Student: The target is a BadM/Rrf2 family transcriptional regulator from Proteinivoraceae, with this sequence: MRLTTKGEYGVRALAALAHHYKQGPLTLKEIAQREHLPELYLEQIFRELKKAGIIESIRGPKGGYILAKDPKELTVGDAIRVLEGPIGPVECVIENSSVEGCCTKEDNCITKFVWAKLRDSMTKVLDEIKFEDIVKDIK

The starting minibinder is: SFIDEIIEELESFFNFLFALIRILLRRRGGKKNGKEENFRALRKILSAFRSVLEEILKELLNS

Folding the sequences together gives this model.
């Protein structure tokens, strides 16, 4: 499992929104400036996050983006699933995967157990990191 | 081999988590509370890896 540039930039942008939570929307330009991110790439990321219901757009001259979920509830796992896909060490043991088609011939208990245990550990770690925890660094 | 594949995926996940921890350290600016929370997260990660490694070793010794 790898953190791509898309995933890293997405997490950083969501952290900026979480830090600004309940202080009004941030524009793409403001987020790009704060995080030193390419604005056009951030636009692609935000289209996906909006489709997934993680962020909302606010129209008008004071518009921009806000988190659609409370940063106390939004996890890094939530962001990674949208941006990188299902969490898991290998294709046949990702979250919600059908393992029947992947490993039928080599379908022994030890192999599936080890990969499933790794998946569960990765999932647990990512779902325990709330965006509030990332941004609660107070002045 | 199977063990080599497990090690490669653990290393990949470690690199993934280190990238996330660098994001946390960047935002916290080295404050004491932030560093203590980062160390706690690292301990939790290492404990999870240790648990996975123990399960792997147990299954290999039984096979």
């Amino acid at each position: 499992m790898r953190l791509t540039t898309k995933g890293e930039y997405g997490v950083r942008a969501l952290a900026a929104l979480a830090h600004h939570y309940k202080q009004g929307p941030l524009t793409l330009k403001e987020i790009a400036q704060r995080e030193h991110l390419p604005e056009l790439y951030l636009e692609q990321i935000f289209r996906e996050l909006k489709k997934a219901g993680i962020i909302e757009s606010i129209r008008g001259p004071k518009g921009g983006y806000i988190l659609a979920k409370d940063p106390k509830e939004l996890t890094v796992g939530d962001a990674i699933r949208v941006l990188e896909g299902p969490i898991g060490p290998v294709e046949c043991v990702i979250e919600n995967s059908s393992v029947e088609g992947c490993c039928t011939k080599e379908d022994n208990c030890i192999t599936k157990f080890v990969w499933a245990k790794l998946r569960d550990s990765m999932t647990k770690v990512l779902d325990e990191i709330k965006f509030e925890d990332i941004v609660k660094d107070i002045k | 081999s199977f063990i080599d594949e497990i090690i490669e995926e653990l290393e990949s996940f470690f690199n993934f988590l280190f990238a996330l921890i660098r994001i946390l350290l960047r935002r916290r600016g080295g404050k004491k509370n932030g560093k203590e929370e980062n160390f706690r997260a690292l301990r939790k990660i290492l404990s999870a890896f240790r648990s996975v490694l123990e399960e792997i070793l147990k299954e290999l010794l039984n096979s």

Tutor: Every structure and outcome here is computed, so a variant's standing reflects a prediction of its interface and no laboratory measurement.

Student: What happens with R27Y and E55D in the binder?

Tutor: The variant comes out far ahead in the prediction. The starting design cannot be placed reliably on the target, but this one can. On helix 1, Y27 lies against the target's A15, H19 and V135 and hydrogen-bonds to its E35, using both ring and hydroxyl. On helix 2, D55 meets the target's K117 and hydrogen-bonds to its S121. Either mutation could be responsible, and both go forward in the new parent.

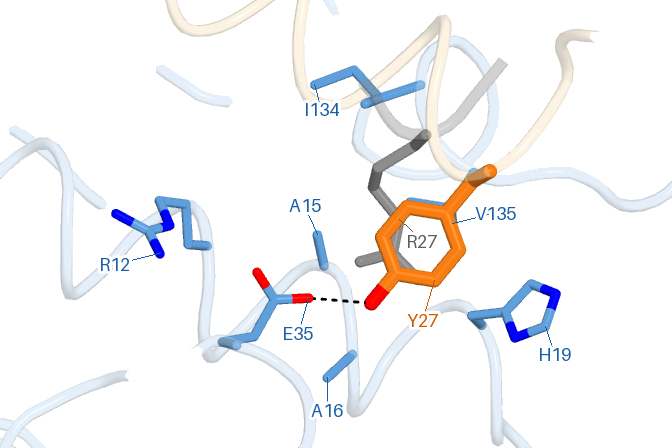
R27Y beside target A15, H19, E35 and V135, with the old side chain gray, the new one orange and target residues blue. The close-ups each come from a single predicted structure, whose polar contacts are dashed; the text counts only contacts that most of the models share.

Student: What about R28L with I56M?

Tutor: That pair falls far behind the parent. R28, on helix 1, hydrogen-bonds to the target backbone at E132 and D133 and lies along D133 to K136. Leucine's side chain cannot donate those bonds and makes no lasting contact. On helix 2, M56 keeps the target's L118 but loses K117. Losing the arginine's reach is a plausible cause, though the mutations are not separated.

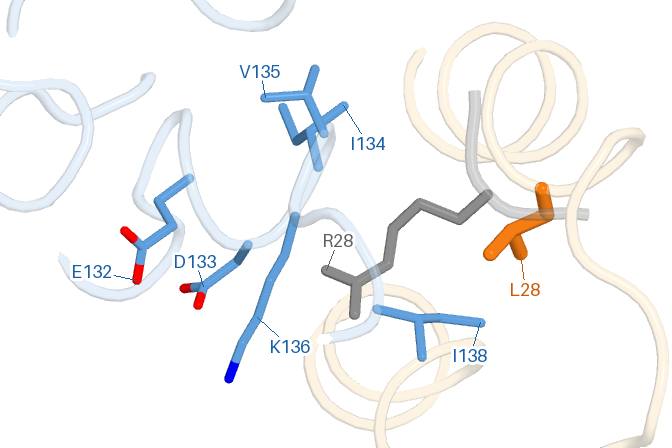
R28L beside the target stretch from E132 to K136.

Student: And E9V with L24R, both on helix 1?

Tutor: The prediction puts them well behind. V9 keeps the glutamate's contacts with target W115 and L118 and adds P89 and M122. R24 stays on target I134, like the leucine, and bonds to the D133 backbone. However, binder F16 loses target V11, and binder S12 and R28 each lose a backbone bond. Local gains can come with losses elsewhere.

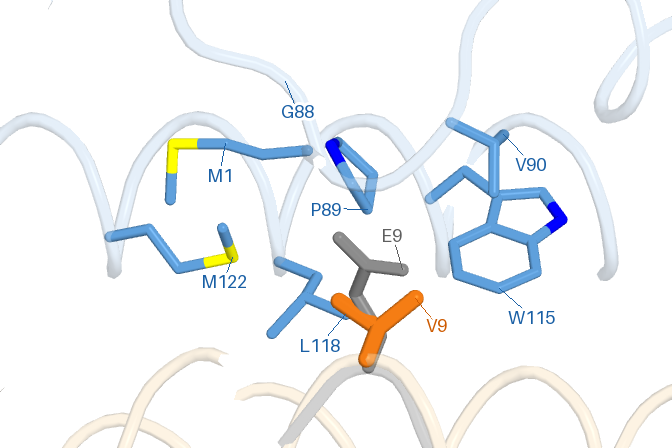
E9V with target P89, W115, L118 and M122.

Student: How do E5G and N38R fare?

Tutor: They trail by a wide margin. E5, on helix 1, rests against target W115, which glycine hardly reaches. Glycine also tends to destabilize helices, so it may cost more than that contact. On helix 2, N38 only brushes target I138, and arginine finds no regular partner. Binder V52 also loses target V125.

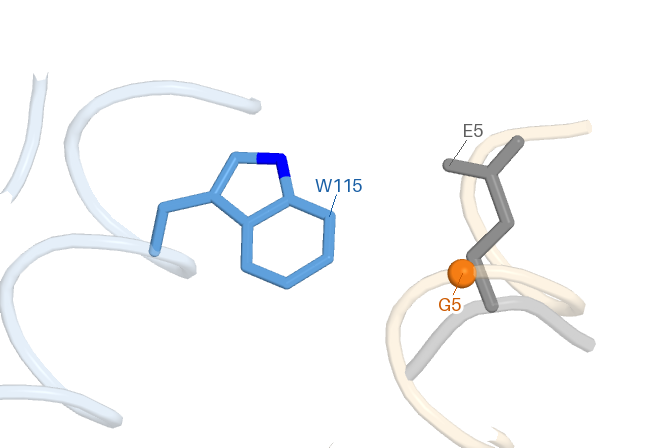
E5G next to target W115.

Student: Suppose the binder takes I23K and A41N.

Tutor: It drops far behind and no longer has a reliable predicted placement. In the parent, I23 on helix 1 touches target R12 and I134, while A41 on helix 2 touches D133. A lysine between an arginine and a hydrophobic side chain looks unfavorable, but that is an inference, and the asparagine may contribute.

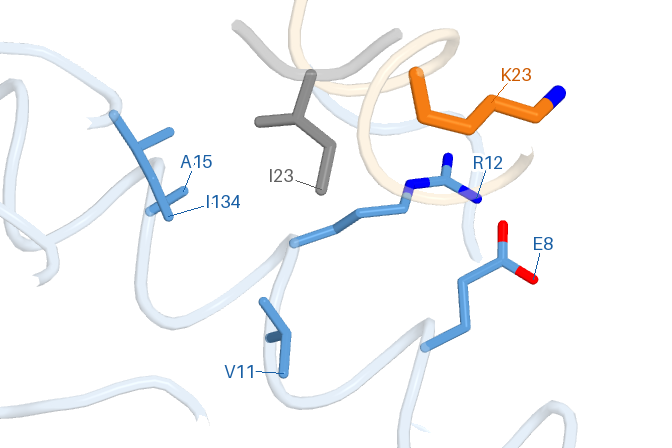
I23K with target V11, R12, A15 and I134.

Student: What do tyrosines do, in F13Y and L24Y?

Tutor: This variant lands far behind too. F13, on helix 1, sits among the target's hydrophobic L3, M122, V125 and L126, and tyrosine retains only M122. Its hydroxyl may be hard to accommodate in such greasy surroundings. Y24 keeps target I134 and bonds to the D133 backbone, but neighboring binder I23 loses I134.

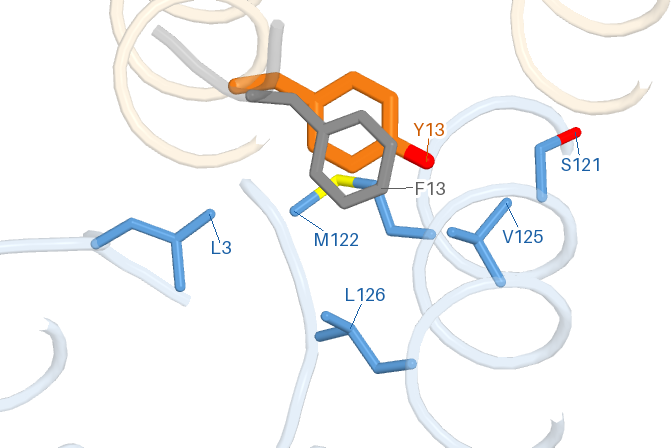
F13Y among target L3, M122, V125 and L126.

Student: How about F2V with G34A?

Tutor: It comes out behind, by a smaller but clear margin. F2, at the start of helix 1, spans target T111, V114 and W115, whereas the shorter valine reaches only T111. In the binder's loop, A34 touches target I138 more than glycine does. I suspect the lost aromatic coverage outweighs that, although replacing a loop glycine can carry its own cost.

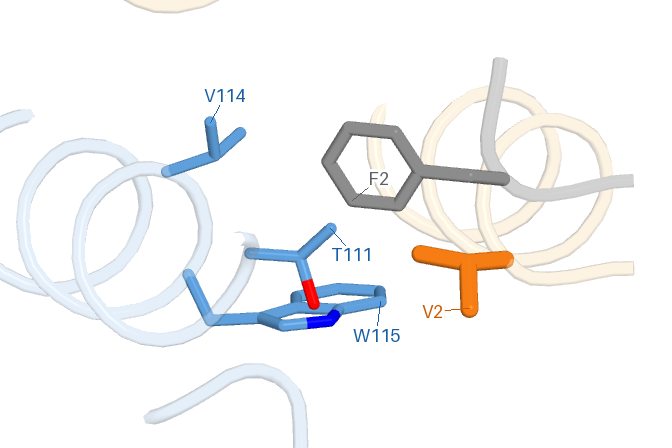
F2V beside target T111, V114 and W115.

Student: What is the result for E9L and F13I?

Tutor: A large step behind. L9 keeps target L118 but loses W115, and I13 holds none of the phenylalanine's contacts. Binder L20 and L24 also lose target V76 and I134, respectively. Isoleucine is hydrophobic, so, taken with the tyrosine variant, this suggests that position 13 needs phenylalanine's shape as well as its nonpolar character.

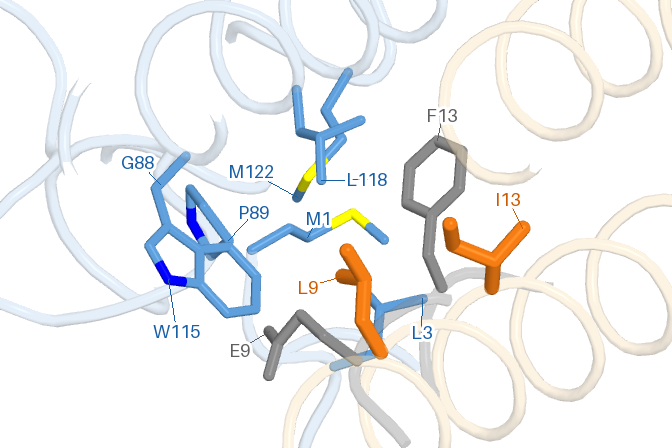
E9L and F13I with target L3, W115, L118 and M122.

Student: And acidic replacements, E9D and L24E?

Tutor: They finish behind the parent. D9 forms a salt bridge with target R119 but gives up W115 and L118, while E24 still touches target I134. Nearby, binder F2 and I6 lose target V114, and binder E5 loses W115. The salt bridge may be poor compensation for loosening the start of helix 1.

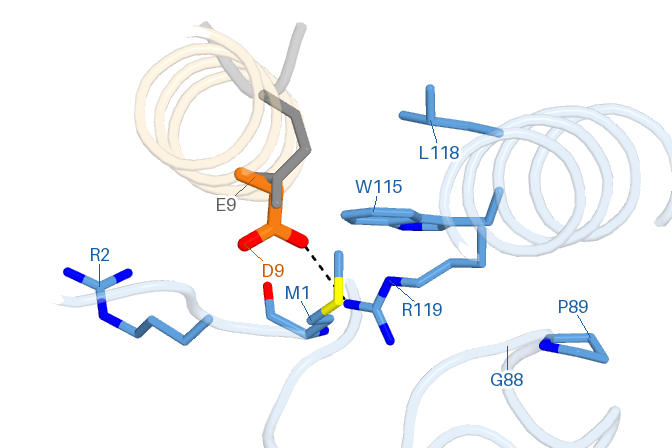
D9 from the E9D mutation, with target W115, L118 and R119.

Student: What comes of I23L with E59A?

Tutor: This variant comes out clearly ahead in the prediction. L23 keeps target R12 and I134 and adds V11 and A15. Leucine branches farther from the backbone than isoleucine, which may fit this largely nonpolar patch better. On helix 2, A59 touches target K117, where the glutamate touches V114. Both replacements also favor helices. The credit cannot be divided, and the parent now carries both alongside Y27 and D55.

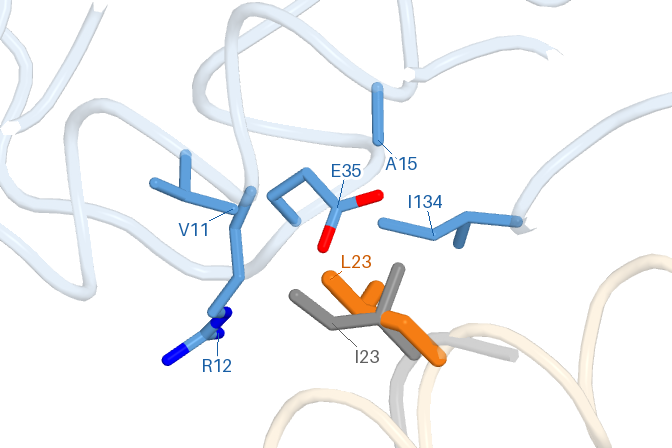
I23L among target V11, R12, A15 and I134.

Student: On that parent, what do K44R and L53T do?

Tutor: They put it behind. K44, on helix 2, lies against target D133, forms a salt bridge with it and hydrogen-bonds to the E128 backbone. Arginine keeps only the salt bridge, so equal charge does not ensure equal fit. Position 53 has no persistent target contact either way, though threonine could weaken the helix. The binder's loop residue N33 also loses its backbone bond to target K139.

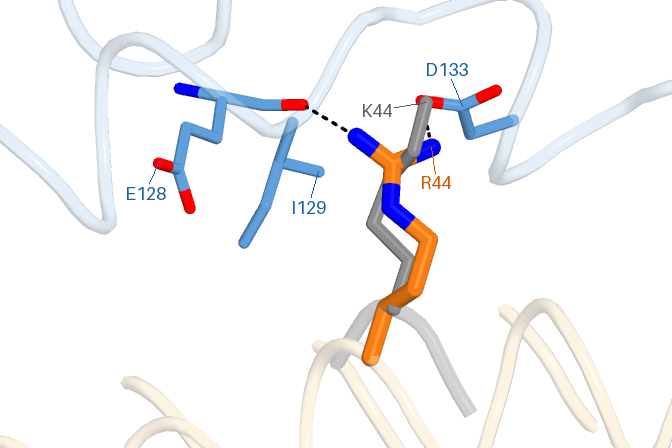
K44R near target E128, I129 and D133.

Student: What about A41F and S63Q?

Tutor: The prediction leaves that variant far behind. A41 only grazes target D133 in this parent, and phenylalanine reaches I129. At the binder's tail, Q63 settles against target I110, which serine just brushes. Meanwhile, binder E37 loses its salt bridge to target K136, and binder K44 no longer lies against D133. The bulky ring may be displacing its neighbors on helix 2.

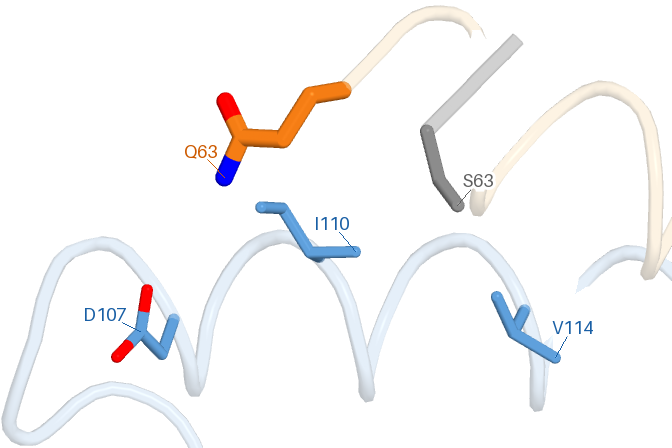
S63Q near target D107, I110 and V114.

Student: How does L24R do when paired with N62S?

Tutor: Far behind again. R24 keeps target I134 and adds the D133 backbone bond, but binder Y27 loses its bond to target E35, and binder R28 comes off I134. Neither residue at position 62, late in helix 2, engages the target consistently. That points suspicion toward the arginine without isolating it.

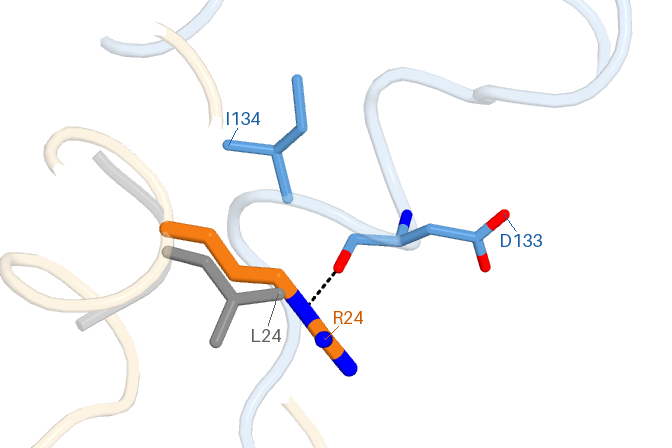
L24R with target D133 and I134.

Student: And V52M together with L53T?

Tutor: They fall a long way behind. V52, on helix 2, nestles against target S121, M122 and V125, while methionine keeps only S121. T53 again stays clear of the target. Binder N33 loses target K139, and binder K44 loses its bond to the E128 backbone. Perhaps the longer side chain unsettles how helix 2 sits.

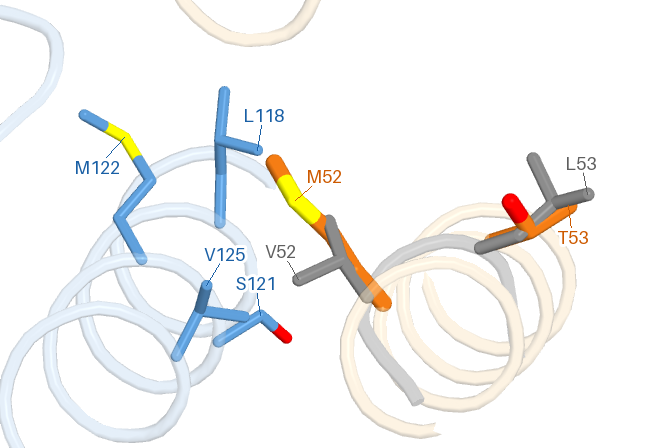
V52M and L53T with target L118, S121, M122 and V125.

Student: What if V52M comes with D4E?

Tutor: The gap is large here too, with the parent ahead. Position 4, on helix 1, makes no sustained target contact with either acid. M52 now touches target L118, S121 and M122, but again misses V125. The same loss with a different companion strengthens the inference that compact valine suits this site.

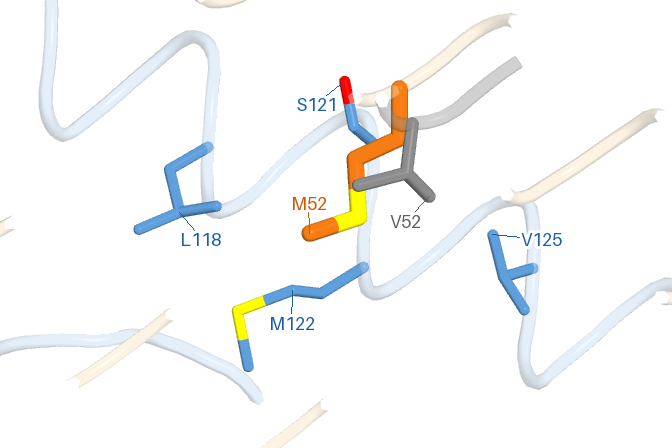
V52M beside target L118, S121, M122 and V125.

Student: What does combining L24R and V52M give?

Tutor: A variant that ranks far behind. R24 touches target I134 as leucine does, with no added backbone bond, and M52 keeps target S121 and M122 without V125. Binder R28 loses target I134, and binder N33 loses K139. Arginine, tyrosine and glutamate at position 24 all reach I134, so that contact alone doesn't explain why their variants trail.

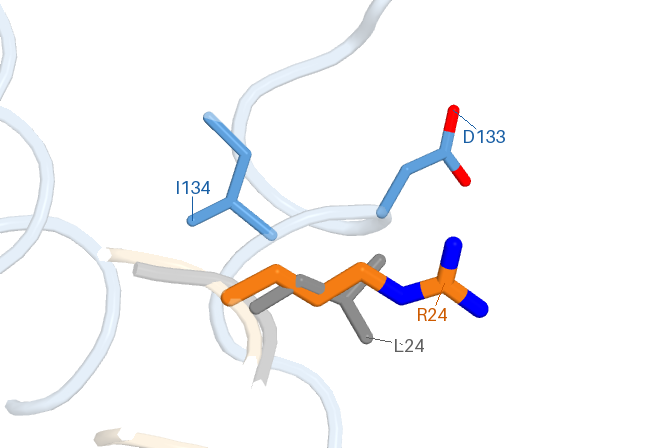
The L24R mutation next to target D133 and I134.

Student: How do Y27F and L60F compare with the parent?

Tutor: They come out far behind it. Without the hydroxyl, F27 cannot bond to target E35, and it leaves H19 and V135 for R12 and I134, keeping A15. Near the end of helix 2, F60 loses the leucine's contact with target V114. Binder F2 also loses target T111, V114 and W115. Both ends of the interface change, so the hydroxyl may be only part of the explanation.

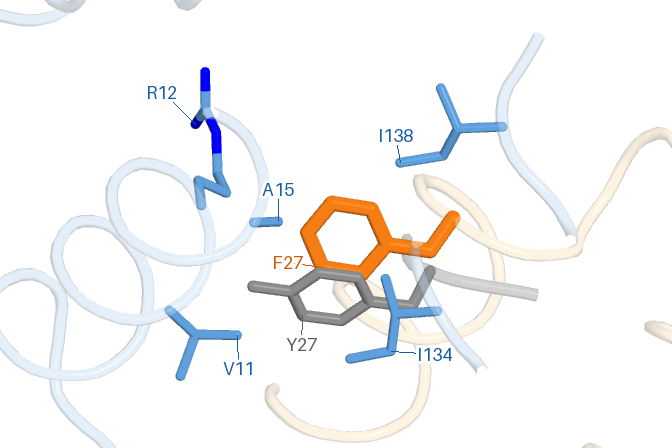
Y27F with target R12, A15 and I134, with the old binder laid onto the new pose.

Student: What about L24E with D55H?

Tutor: That pair sits plainly behind. E24 stays on target I134. H55 trades the aspartate's hydrogen bond to target S121 for contacts with K117 and L118. Binder R40 gains a salt bridge to target E132, but binder F2 loses T111 and V114. A short hydrogen-bond acceptor may suit position 55 better than a ring.

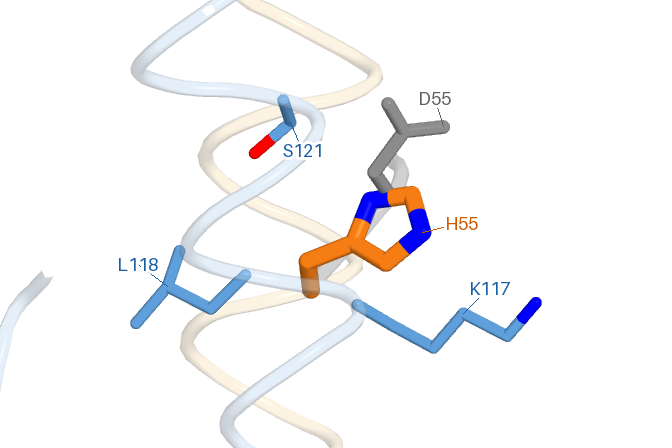
D55H with target K117, L118 and S121.

Student: And F16W with K44R?

Tutor: The prediction places it far behind. F16, on helix 1, touches target L3, E8, V11, V76, I80 and L126. Tryptophan gains M1 and M122 but loses E8, V11 and V76, suggesting that the larger ring cannot sit the same way. R44 forms a salt bridge with target E128, giving up the lysine's backbone bond and its hold on D133.

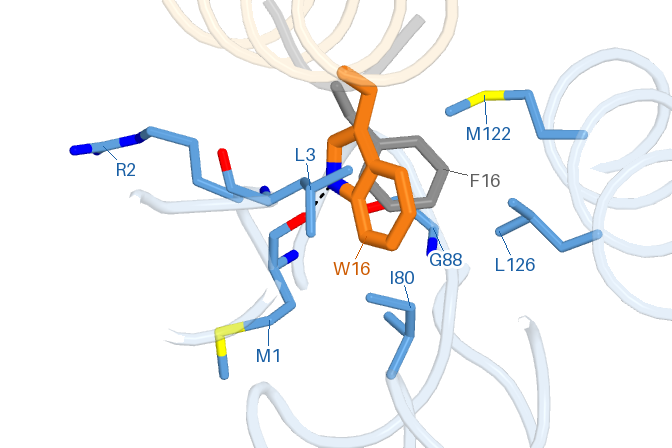
F16W with target M1, L3, I80, M122 and L126, with the old binder laid onto the new pose.

Student: Which design is best overall?

Tutor: The parent carrying I23L, R27Y, E55D and E59A. It comes out far ahead of the start, with a confidently predicted interface. Its sequence is: SFIDEIIEELESFFNFLFALIRLLLRYRGGKKNGKEENFRALRKILSAFRSVLEDILKALLNS

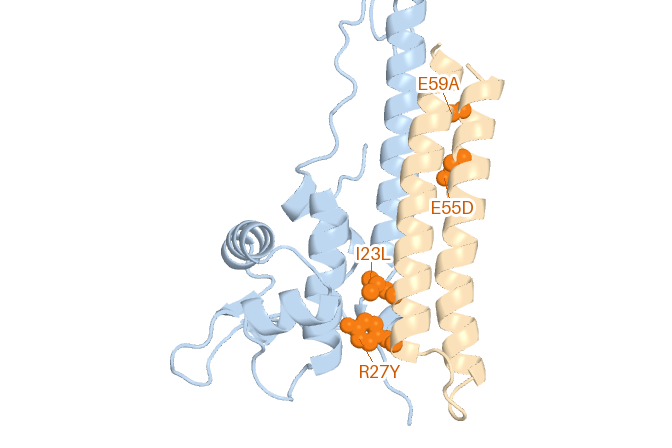
The final complex, with the target pale blue, the binder pale orange and side chains that differ from the start as orange spheres.

Student: So what does this target want from a binder?

Tutor: The predictions favor a close-fitting hydrophobic face, though paired mutations make each preference an inference. On binder helix 1, F2 covers the target's V114 and W115, helped by E5, I6 and E9. F13 and F16 fill the nonpolar region around target L3 and L126, and L23 and L24 meet target I134. On binder helix 2, compact V52 fits against target M122 and V125, with I56, A59 and L60 continuing along that target helix.

Around this face, they favor polar groups of the right reach: binder Y27 to target E35, R28 to the D133 backbone, K44 to D133 and the E128 backbone, and D55 to S121.

They disfavor reshaping the binder's phenylalanines, lengthening V52, putting lysine at 23 or glycine at 5, enlarging A41, replacing E9 or L24 with the residues tried, and giving up those hydrogen bonds. In these models, a new contact or salt bridge is seldom worth having when the established ones are lost.